# Shaping an antibody against a ribonuclease P protein

A helical methionine, flanked by two acidic residues, marks this site on the ribonuclease P protein component of Spirochaeta thermophila. The binder is an antibody Fv. All structures and binding effects here are computed, not measured.

Target sequence: MKRSLTKKERLARPKDIQRLFLEGRKVRVKGAGLTFIENGRDYCRILFVVPRSIKSKVERNRLKRVARECVRLQKDLLPPGYDLALILFPGDYLYEARMEQFRSLLKAAELVGEMDRIS

Starting design: VH: QVQLVQSGAEVKKPGSSVKVSCKASGYTFTNKAMNWVRQAPGQGLEWMGEIDPEKDKTYYNEKFKAKATITADKSTSTAYMELSSLRSEDTAVYYCARYLRPGSPAFDYWGQGTTVTVSS VL: DIQMTQSPSSLSASVGDRVTITCRASQDIKKRLNWYQQKPGKAPKLLIYYAKILQSGVPSRFSGSGSGTDFTFTISSLQPEDIATYFCQQSYKSPLTFGGGTKVEIK

A model of the two together, with the target as the first chain:
């Protein structure tokens, strides 16, 4: 079972990022947000975003690391073919709450169905 | 190399029961849900249910809930489906099939099928 | 239950022809639609999942498209080995449901 995020799964080109935020759908749950759009590929590309209000480099890096880990460990839940941006908002959220935030975003985005058996 | 190998054909009388096995190899059995699909002669495909072998949790198509019992044995990497109170309408080929993954639920590997014939 | 209406129920075409099969869902299933090929006496084989993604090892003459309720499966150039029955299947809601199948024959 592959639980890594490869270089091709990184959303990095400015043009692609601009398209995502201009044309993508947005959903939000308490503590996190997701922006997503179809990309025409057979795999997902992911961007991890930190709110501009977070000025501490240590805190920005921590939020990115937490977000990356939440996606990496639950990668199999993602349907193929989307560019996505995940933003984690600051707060006293434990690891399990952050994992649940990602699952809730997928539900709110309608990117998962009943047959995916997520709880 | 993923393989799903099912038990052999069965000829049964009405009112009896049958237990079909599906032995999985070439992957970690508990990582993928196992499904059962039937195909009556000259008919389309019907999903009967699934089991998550890690959680030992089973989900049924309501149409088959009183007919079928789906189980798994992790120690032998084998899924089972038992059909009770057999009737002639239960004559079909029964397939086991593996989920690809949750975000893309599709059946990527199928067993060879087990023919169950119920004759009066 | 989500009904999957597949058409045509059968078709006959020549080698090299473009073949198109449609599948309509009774409600929005997003892109949670799969296509299978079944030859007589054999188990179904996954060709396409998530409406348009080719399974590994499937020839590129097979393709899928659509979202929501209307989906299309295409064989760009029919080959003799493509004689089979093709099924669509929604994987969005329980119970999983299949289309009635399309039998493809060579003239």
């Amino acid at each position: 079972m592959k639980r890594s995020l490869t270089k091709k799964e990184r959303l990095a080109r400015p043009k692609d990022i601009q398209r995502l935020f201009l044309e993508g759908r947005k959903v939000r749950v308490k503590g996190a947000g997701l922006t997503f759009i179809e990309n025409g590929r057979d795999y997902c590309r992911i961007l991890f975003v930190v709110p501009r209000s977070i000025k501490s480099k240590v805190e920005r890096n921590r939020l990115k690391r937490v977000a990356r880990e939440c996606v990496r460990l639950q990668k199999d839940l993602l349907p193929p073919g989307y560019d996505l941006a995940l933003i984690l908002f600051p707060g006293d959220y434990l690891y399990e709450a952050r994992m649940e935030q990602f699952r809730s975003l997928l539900k709110a985005a309608e990117l998962v169905g009943e047959m995916d058996r997520i709880s | 190399q993923v393989q799903l190998v099912q038990s052999g054909a069965e000829v049964k009388k009405p009112g009896s029961s049958v237990k079909v096995s599906c032995k999985a190899s070439g992957y970690t059995f508990t990582n993928k849900a196992m499904n059962w699909v039937r195909q009556a002669p000259g008919q389309g495909l019907e999903w009967m249910g699934e089991i998550d072998p890690e959680k030992d949790k089973t989900y049924y198509n309501e149409k088959f809930k009183a007919k079928a019992t789906i189980t798994a044995d992790k120690s032998t990497s084998t899924a089972y489906m038992e059909l009770s109170s057999l009737r002639s309408e239960d004559t079909a080929v029964y397939y086991c099939a593996r989920y690809l993954r949750p975000g893309s639920p599709a059946f990527d590997y199928w067993g060879q099928g087990t023919t169950v014939t119920v004759s009066s | 239950d989500i009904q999957m209406t597949q058409s045509p129920s059968s078709l006959s075409a020549s080698v090299g022809d473009r073949v198109t099969i449609t599948c309509r869902a009774s409600q929005d299933i997003k892109k949670r639609l799969n296509w299978y090929q079944q030859k007589p006496g054999k188990a179904p084989k996954l060709l396409i999942y998530y409406a348009k993604i080719l399974q590994s090892g499937v020839p590129s003459r097979f393709s899928g498209s659509g979202s929501g309720t209307d989906f299309t499966f295409t064989i760009s150039s029919l080959q003799p080995e493509d004689i089979a029955t093709y099924f669509c299947q929604q994987s969005y809601k329980s119970p999983l449901t299949f289309g009635g199948g399309t039998k493809v024959e060579i003239k």

Binder residues carry H: (heavy chain) or L: (light chain), numbered sequentially along each chain. Target residues have no prefix.

## Step 1

Problem: Is H:p.Arg101Phe + H:p.Pro105Asn + L:p.Lys93Leu predicted to bind worse than the starting design?

Solution: Yes, far worse. In CDR-H3, H:Arg101 hydrogen-bonds to the backbone of Asp76 and Leu78, which phenylalanine's side chain cannot do. The other two positions only graze the target. The variant has no reliable pose, so the cause stays uncertain.

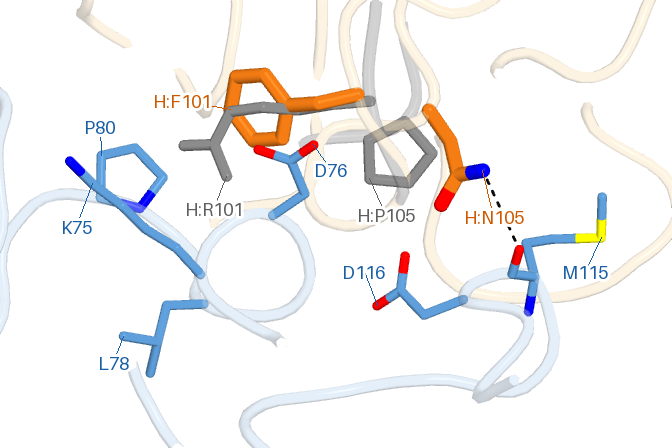
H:p.Arg101Phe and H:p.Pro105Asn near Asp76, Leu78 and Asp116, with old side chains gray, new ones orange and target residues blue. Each close-up shows one of several predicted models, with close polar atoms joined by dashes; the text follows the consensus of the predictions, so the two can differ.

## Step 2

Problem: What does H:p.Tyr59Ile + L:p.Tyr50Asp + L:p.Ser91Thr do to the predicted strength of the complex?

Solution: It weakens it greatly. In CDR-L2, L:Tyr50 lies against Pro79, Pro80 and Tyr82 and hydrogen-bonds to Tyr82; aspartate keeps only Pro80. H:Ile59 loses the packing on Arg117, although H:Asp52 gains a salt bridge there. L:Thr91 still just brushes Met115. Either lost ring could matter.

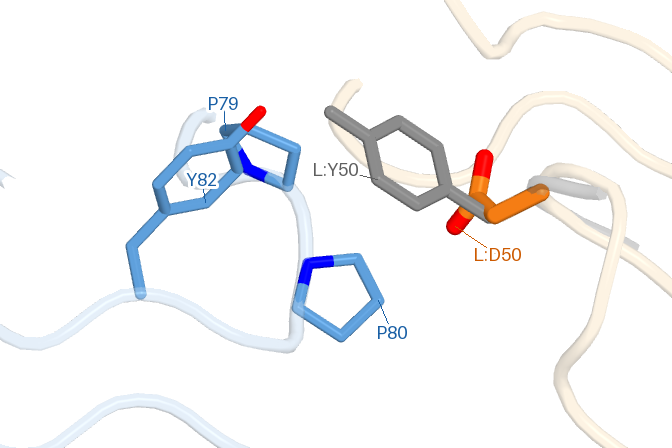
L:p.Tyr50Asp beside Pro79, Pro80 and Tyr82.

## Step 3

Problem: With L:p.Tyr50Glu alone, would the modelled complex be more or less stable?

Solution: Much less stable. Glutamate scarcely reaches Pro80 and loses Pro79 and Tyr82, while H:Pro102 leaves Asp116. A flexible, charged side chain is probably a poor substitute for a flat face against these rings.

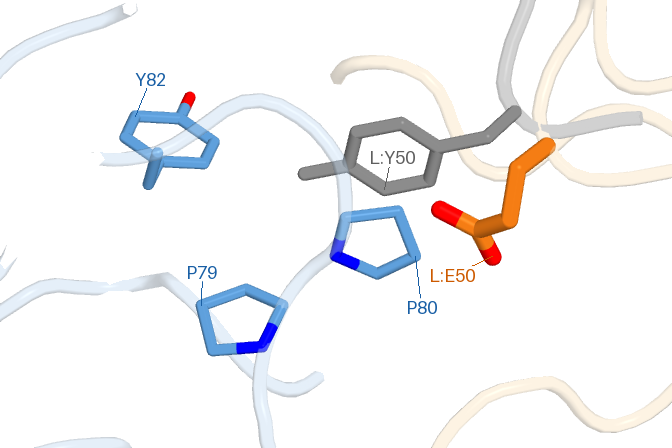
L:p.Tyr50Glu beside Pro79, Pro80 and Tyr82.

## Step 4

Problem: Does L:p.Lys31Arg improve predicted binding?

Solution: No, it stays about the same. Both residues form a salt bridge from CDR-L1 to Glu38, so either positive side chain seems to serve. Lysine stays.

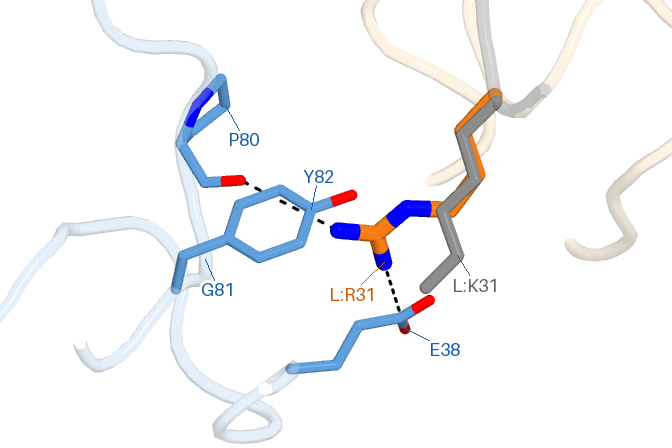
L:p.Lys31Arg near Glu38 and Tyr82.

## Step 5

Problem: Does H:p.Tyr59Asn + H:p.Pro102Val + L:p.Leu96Tyr lose predicted affinity?

Solution: Yes, affinity is lost. H:Asn59 gives up Arg117, and L:Tyr96 gives up Met115. H:Val102 keeps Leu77 but trades Asp116 for Arg117. L:Ser94 loses its hydrogen bond to Glu114, and new contacts, including an L:Lys93 salt bridge to Glu114, apparently do not compensate. No single mutation can be blamed.

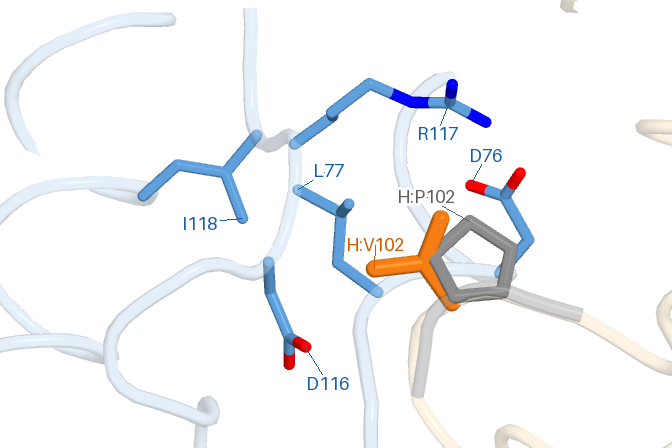
H:p.Pro102Val near Leu77, Asp116 and Arg117.

## Step 6

Problem: Do the predictions make H:p.Arg101Tyr worth pursuing?

Solution: No, it is expected to bind worse. Tyrosine only skims Asp76, losing both backbone hydrogen bonds, and H:Pro102 leaves Asp116. Arginine's long reach and multiple donors probably suit the backbone carbonyls better.

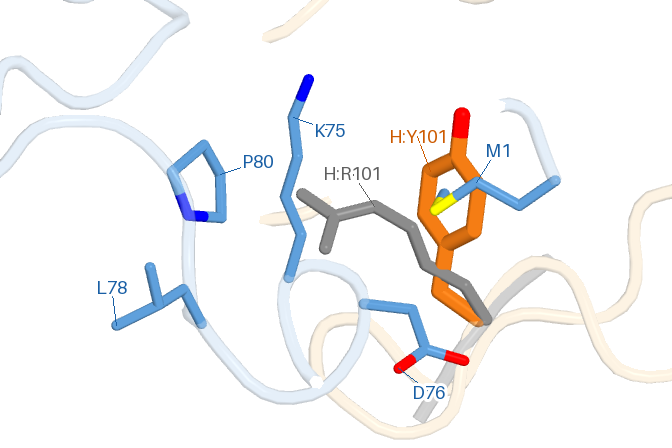
H:p.Arg101Tyr near Asp76 and Leu78.

## Step 7

Problem: Is L:p.Tyr50Ile predicted to bind worse than the best design so far?

Solution: Yes, it is worse. Isoleucine holds Pro80 but loses Pro79 and Tyr82. L:Lys52 gains a salt bridge to Glu38, while H:Pro102 loses Asp116. The setback is smaller than with glutamate, suggesting that a nonpolar side chain does part of tyrosine's job.

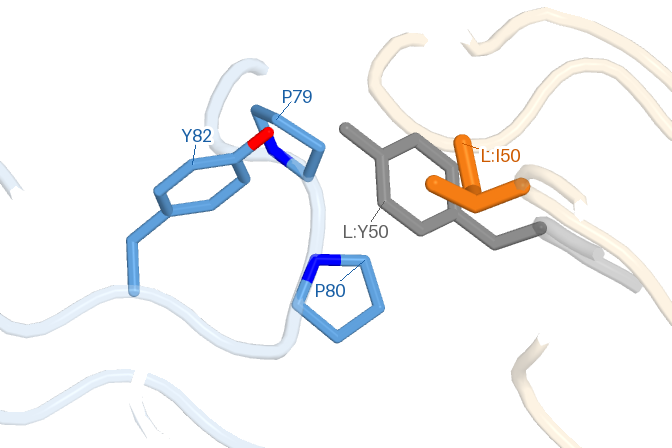
L:p.Tyr50Ile beside Pro79, Pro80 and Tyr82.

## Step 8

Problem: How does H:p.Tyr59Ile + L:p.Lys31Leu + L:p.Tyr92Val affect the computed strength of the complex?

Solution: It weakens it sharply. H:Ile59 loses Arg117, and L:Leu31 touches Glu38 but cannot form a salt bridge. In CDR-L3, L:Val92 keeps the backbone hydrogen bond with Glu114 but no longer covers Gly113. These three losses cannot be weighed separately.

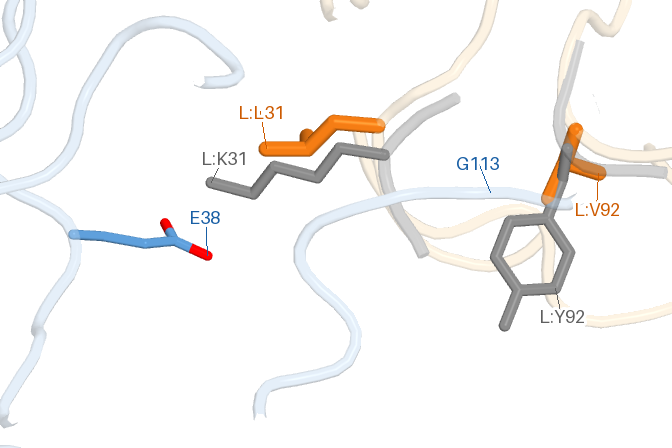
L:p.Tyr92Val and L:p.Lys31Leu with Gly113 and Glu38.

## Step 9

Problem: Would L:p.Ile53His make the modelled complex more or less stable?

Solution: More stable. This CDR-L2 position keeps Pro80 and lets go of Asp42. Framework L:Tyr49 now also rests on Pro80, and L:Lys52 bridges to Glu38. The gain may come from more rings gathering around the proline. This becomes the best design so far.

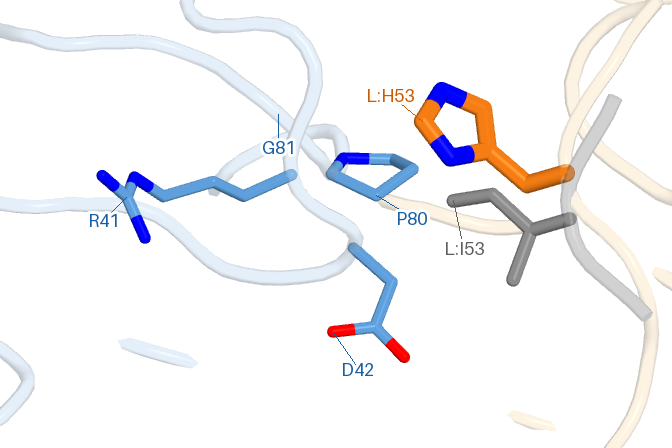
L:p.Ile53His near Asp42 and Pro80.

## Step 10

Problem: Does L:p.Tyr92Trp improve predicted binding?

Solution: Yes, binding goes up. Tryptophan keeps the Gly113 contact and the backbone bond with Glu114, and also reaches Glu110 and Val112. L:Arg32 loses Val112, while L:Lys31 adds packing on Glu38. Glycine has no side chain, which probably lets the broader ring lie close along this loop. The mutation is carried forward.

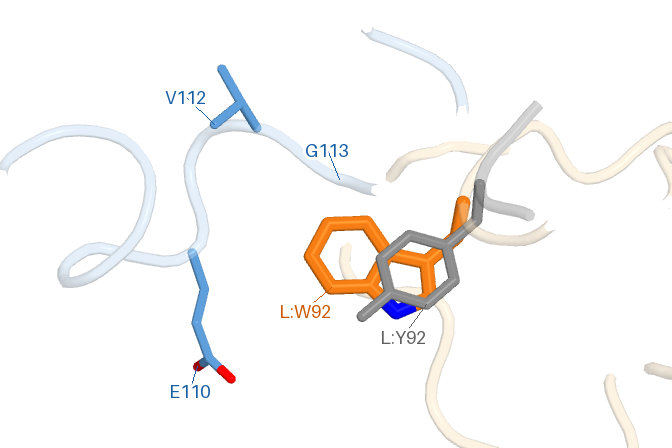
L:p.Tyr92Trp with Glu110, Val112 and Gly113.

## Step 11

Problem: Does H:p.Pro105Glu + L:p.Lys31Thr + L:p.Ser94Val lose predicted affinity?

Solution: Yes, a great deal. Before the change, H:Pro105 grazes Met115 and Asp116, L:Lys31 pairs with Glu38, and L:Ser94 hydrogen-bonds to Glu114. Adding an acid and removing a base plausibly suits this acidic surface badly, but no dependable pose emerges to show the new contacts.

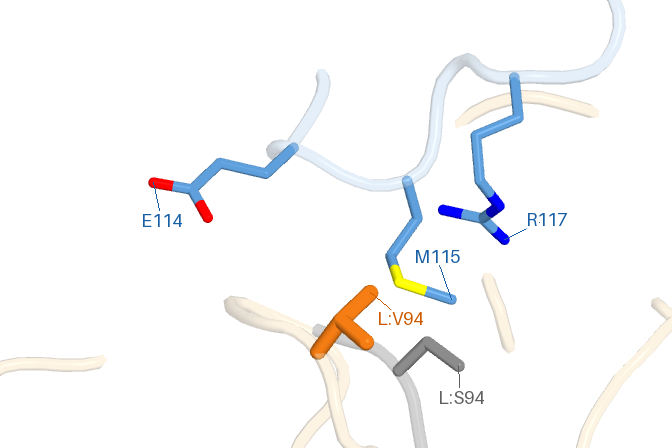
L:p.Ser94Val near Glu114, Met115 and Arg117.

## Step 12

Problem: Is H:p.Phe29Leu worth pursuing for predicted binding?

Solution: No, binding is essentially unchanged. Neither side chain at this CDR-H1 position makes lasting contact with the target, so phenylalanine stays.

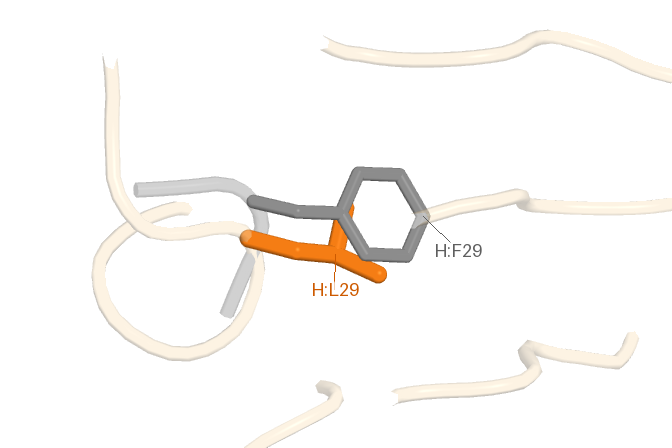
H:p.Phe29Leu, with no target residue close enough to draw.

## Step 13

Problem: Is H:p.Tyr99Ser predicted to bind worse than the best design so far?

Solution: No, it is about equivalent. Serine loses tyrosine's hydrogen bond from CDR-H3 to the Met115 backbone, and H:Arg101 loses its bond to Asp76. The contacts do not explain why this costs so little. Tyrosine stays.

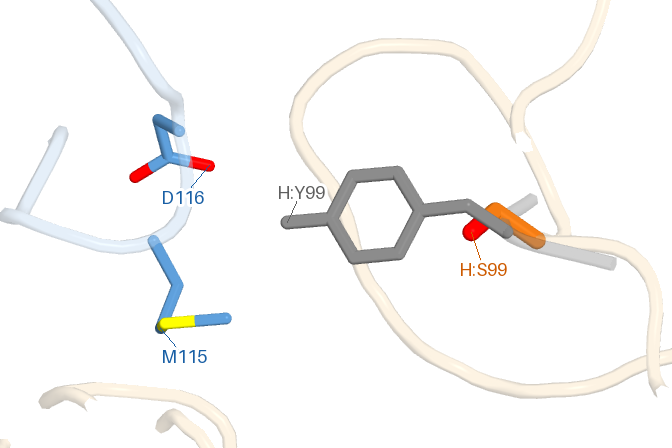
H:p.Tyr99Ser near Met115 and Asp116.

## Step 14

Problem: What does L:p.Tyr50Pro do to the predicted strength of the complex?

Solution: It weakens it. Proline touches only Pro80, and L:Tyr49 loses that residue. H:Trp47 leaves Met115, H:Gly103 switches its backbone bond from Asp76 to Asp116, and H:Pro105 settles against Met115 and Asp116. Like the other replacements, proline misses Pro79 and Tyr82, the likely common cost.

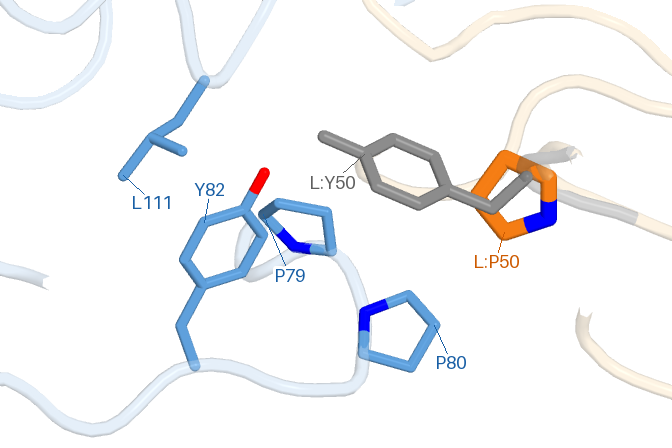
L:p.Tyr50Pro beside Pro79, Pro80 and Tyr82.

## Step 15

Problem: With H:p.Ala33Pro + H:p.Pro102Tyr + L:p.Leu96Ile, would the modelled complex be more or less stable?

Solution: More stable. H:Pro33, like the alanine, makes no steady contact. H:Tyr102 keeps Asp116 but drops Leu77. L:Ile96 preserves the packing on Met115, which H:Pro105 now joins. A snugger fit around the methionine may help, but no mutation can take sole credit. All three are carried forward.

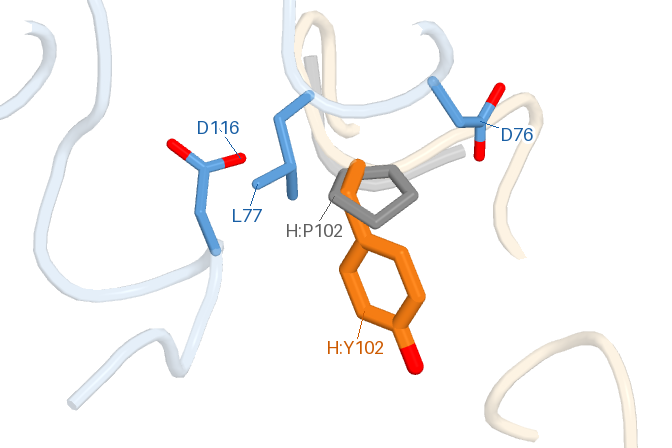
H:p.Pro102Tyr near Leu77 and Asp116.

## Step 16

Problem: In this new background, does H:p.Phe29Leu improve predicted binding?

Solution: No, it stays about the same. The position again has no steady target contact with either residue, and the mutation is not kept.

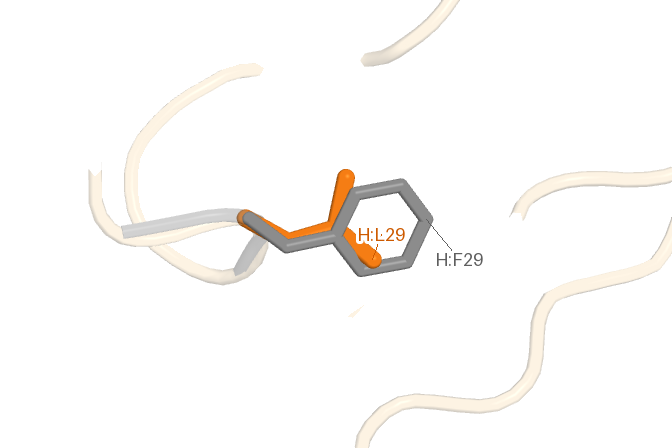
H:p.Phe29Leu, again with no target residue near enough to draw.

## The resulting design

The overall best comes from step 15 and carries H:p.Ala33Pro + H:p.Pro102Tyr + L:p.Ile53His + L:p.Tyr92Trp + L:p.Leu96Ile. It is predicted to bind far better than the start, with a confidently modelled interface.

Final design: VH: QVQLVQSGAEVKKPGSSVKVSCKASGYTFTNKPMNWVRQAPGQGLEWMGEIDPEKDKTYYNEKFKAKATITADKSTSTAYMELSSLRSEDTAVYYCARYLRYGSPAFDYWGQGTTVTVSS VL: DIQMTQSPSSLSASVGDRVTITCRASQDIKKRLNWYQQKPGKAPKLLIYYAKHLQSGVPSRFSGSGSGTDFTFTISSLQPEDIATYFCQQSWKSPITFGGGTKVEIK

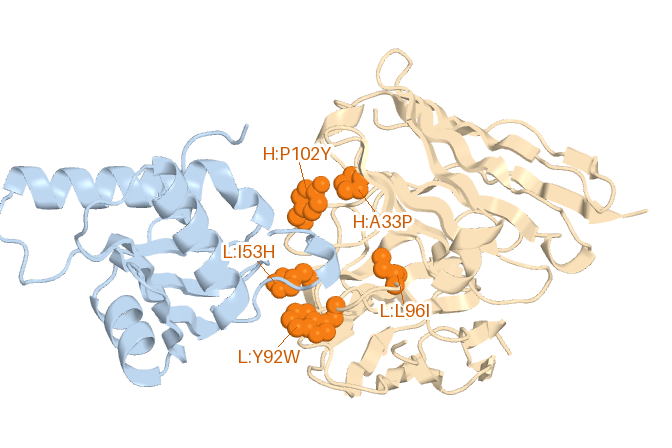
The whole final complex, with the target pale blue, the binder pale orange and side chains that differ from the start as orange spheres.

## What this target wants

The predictions favor rings against the target's loops: L:Tyr50 across Pro79, Pro80 and Tyr82, L:Tyr49 and L:His53 on Pro80, and L:Trp92 along Glu110, Val112 and Gly113. Met115 sits among the nonpolar H:Trp47, H:Pro105 and L:Ile96, with H:Tyr102 on neighboring Asp116.

The favored design also matches charges. L:Lys30 meets Glu110, L:Arg32 meets Asp116, and L:Lys52 meets Glu38, as does position L:31, where lysine or arginine serves. Arg117 takes H:Glu50 and the ring of H:Tyr59. Backbone hydrogen bonds tie H:Gly103 to Asp76, and L:Trp92 and L:Ser94 to Glu114.

The predictions argue against replacing L:Tyr50, especially with an acid. They also prefer arginine to tyrosine at H:101, although its hydrogen bonds are not evident in the final model. Removing H:Tyr59 or the charge at L:31 calls for caution, though both were tested only alongside other mutations.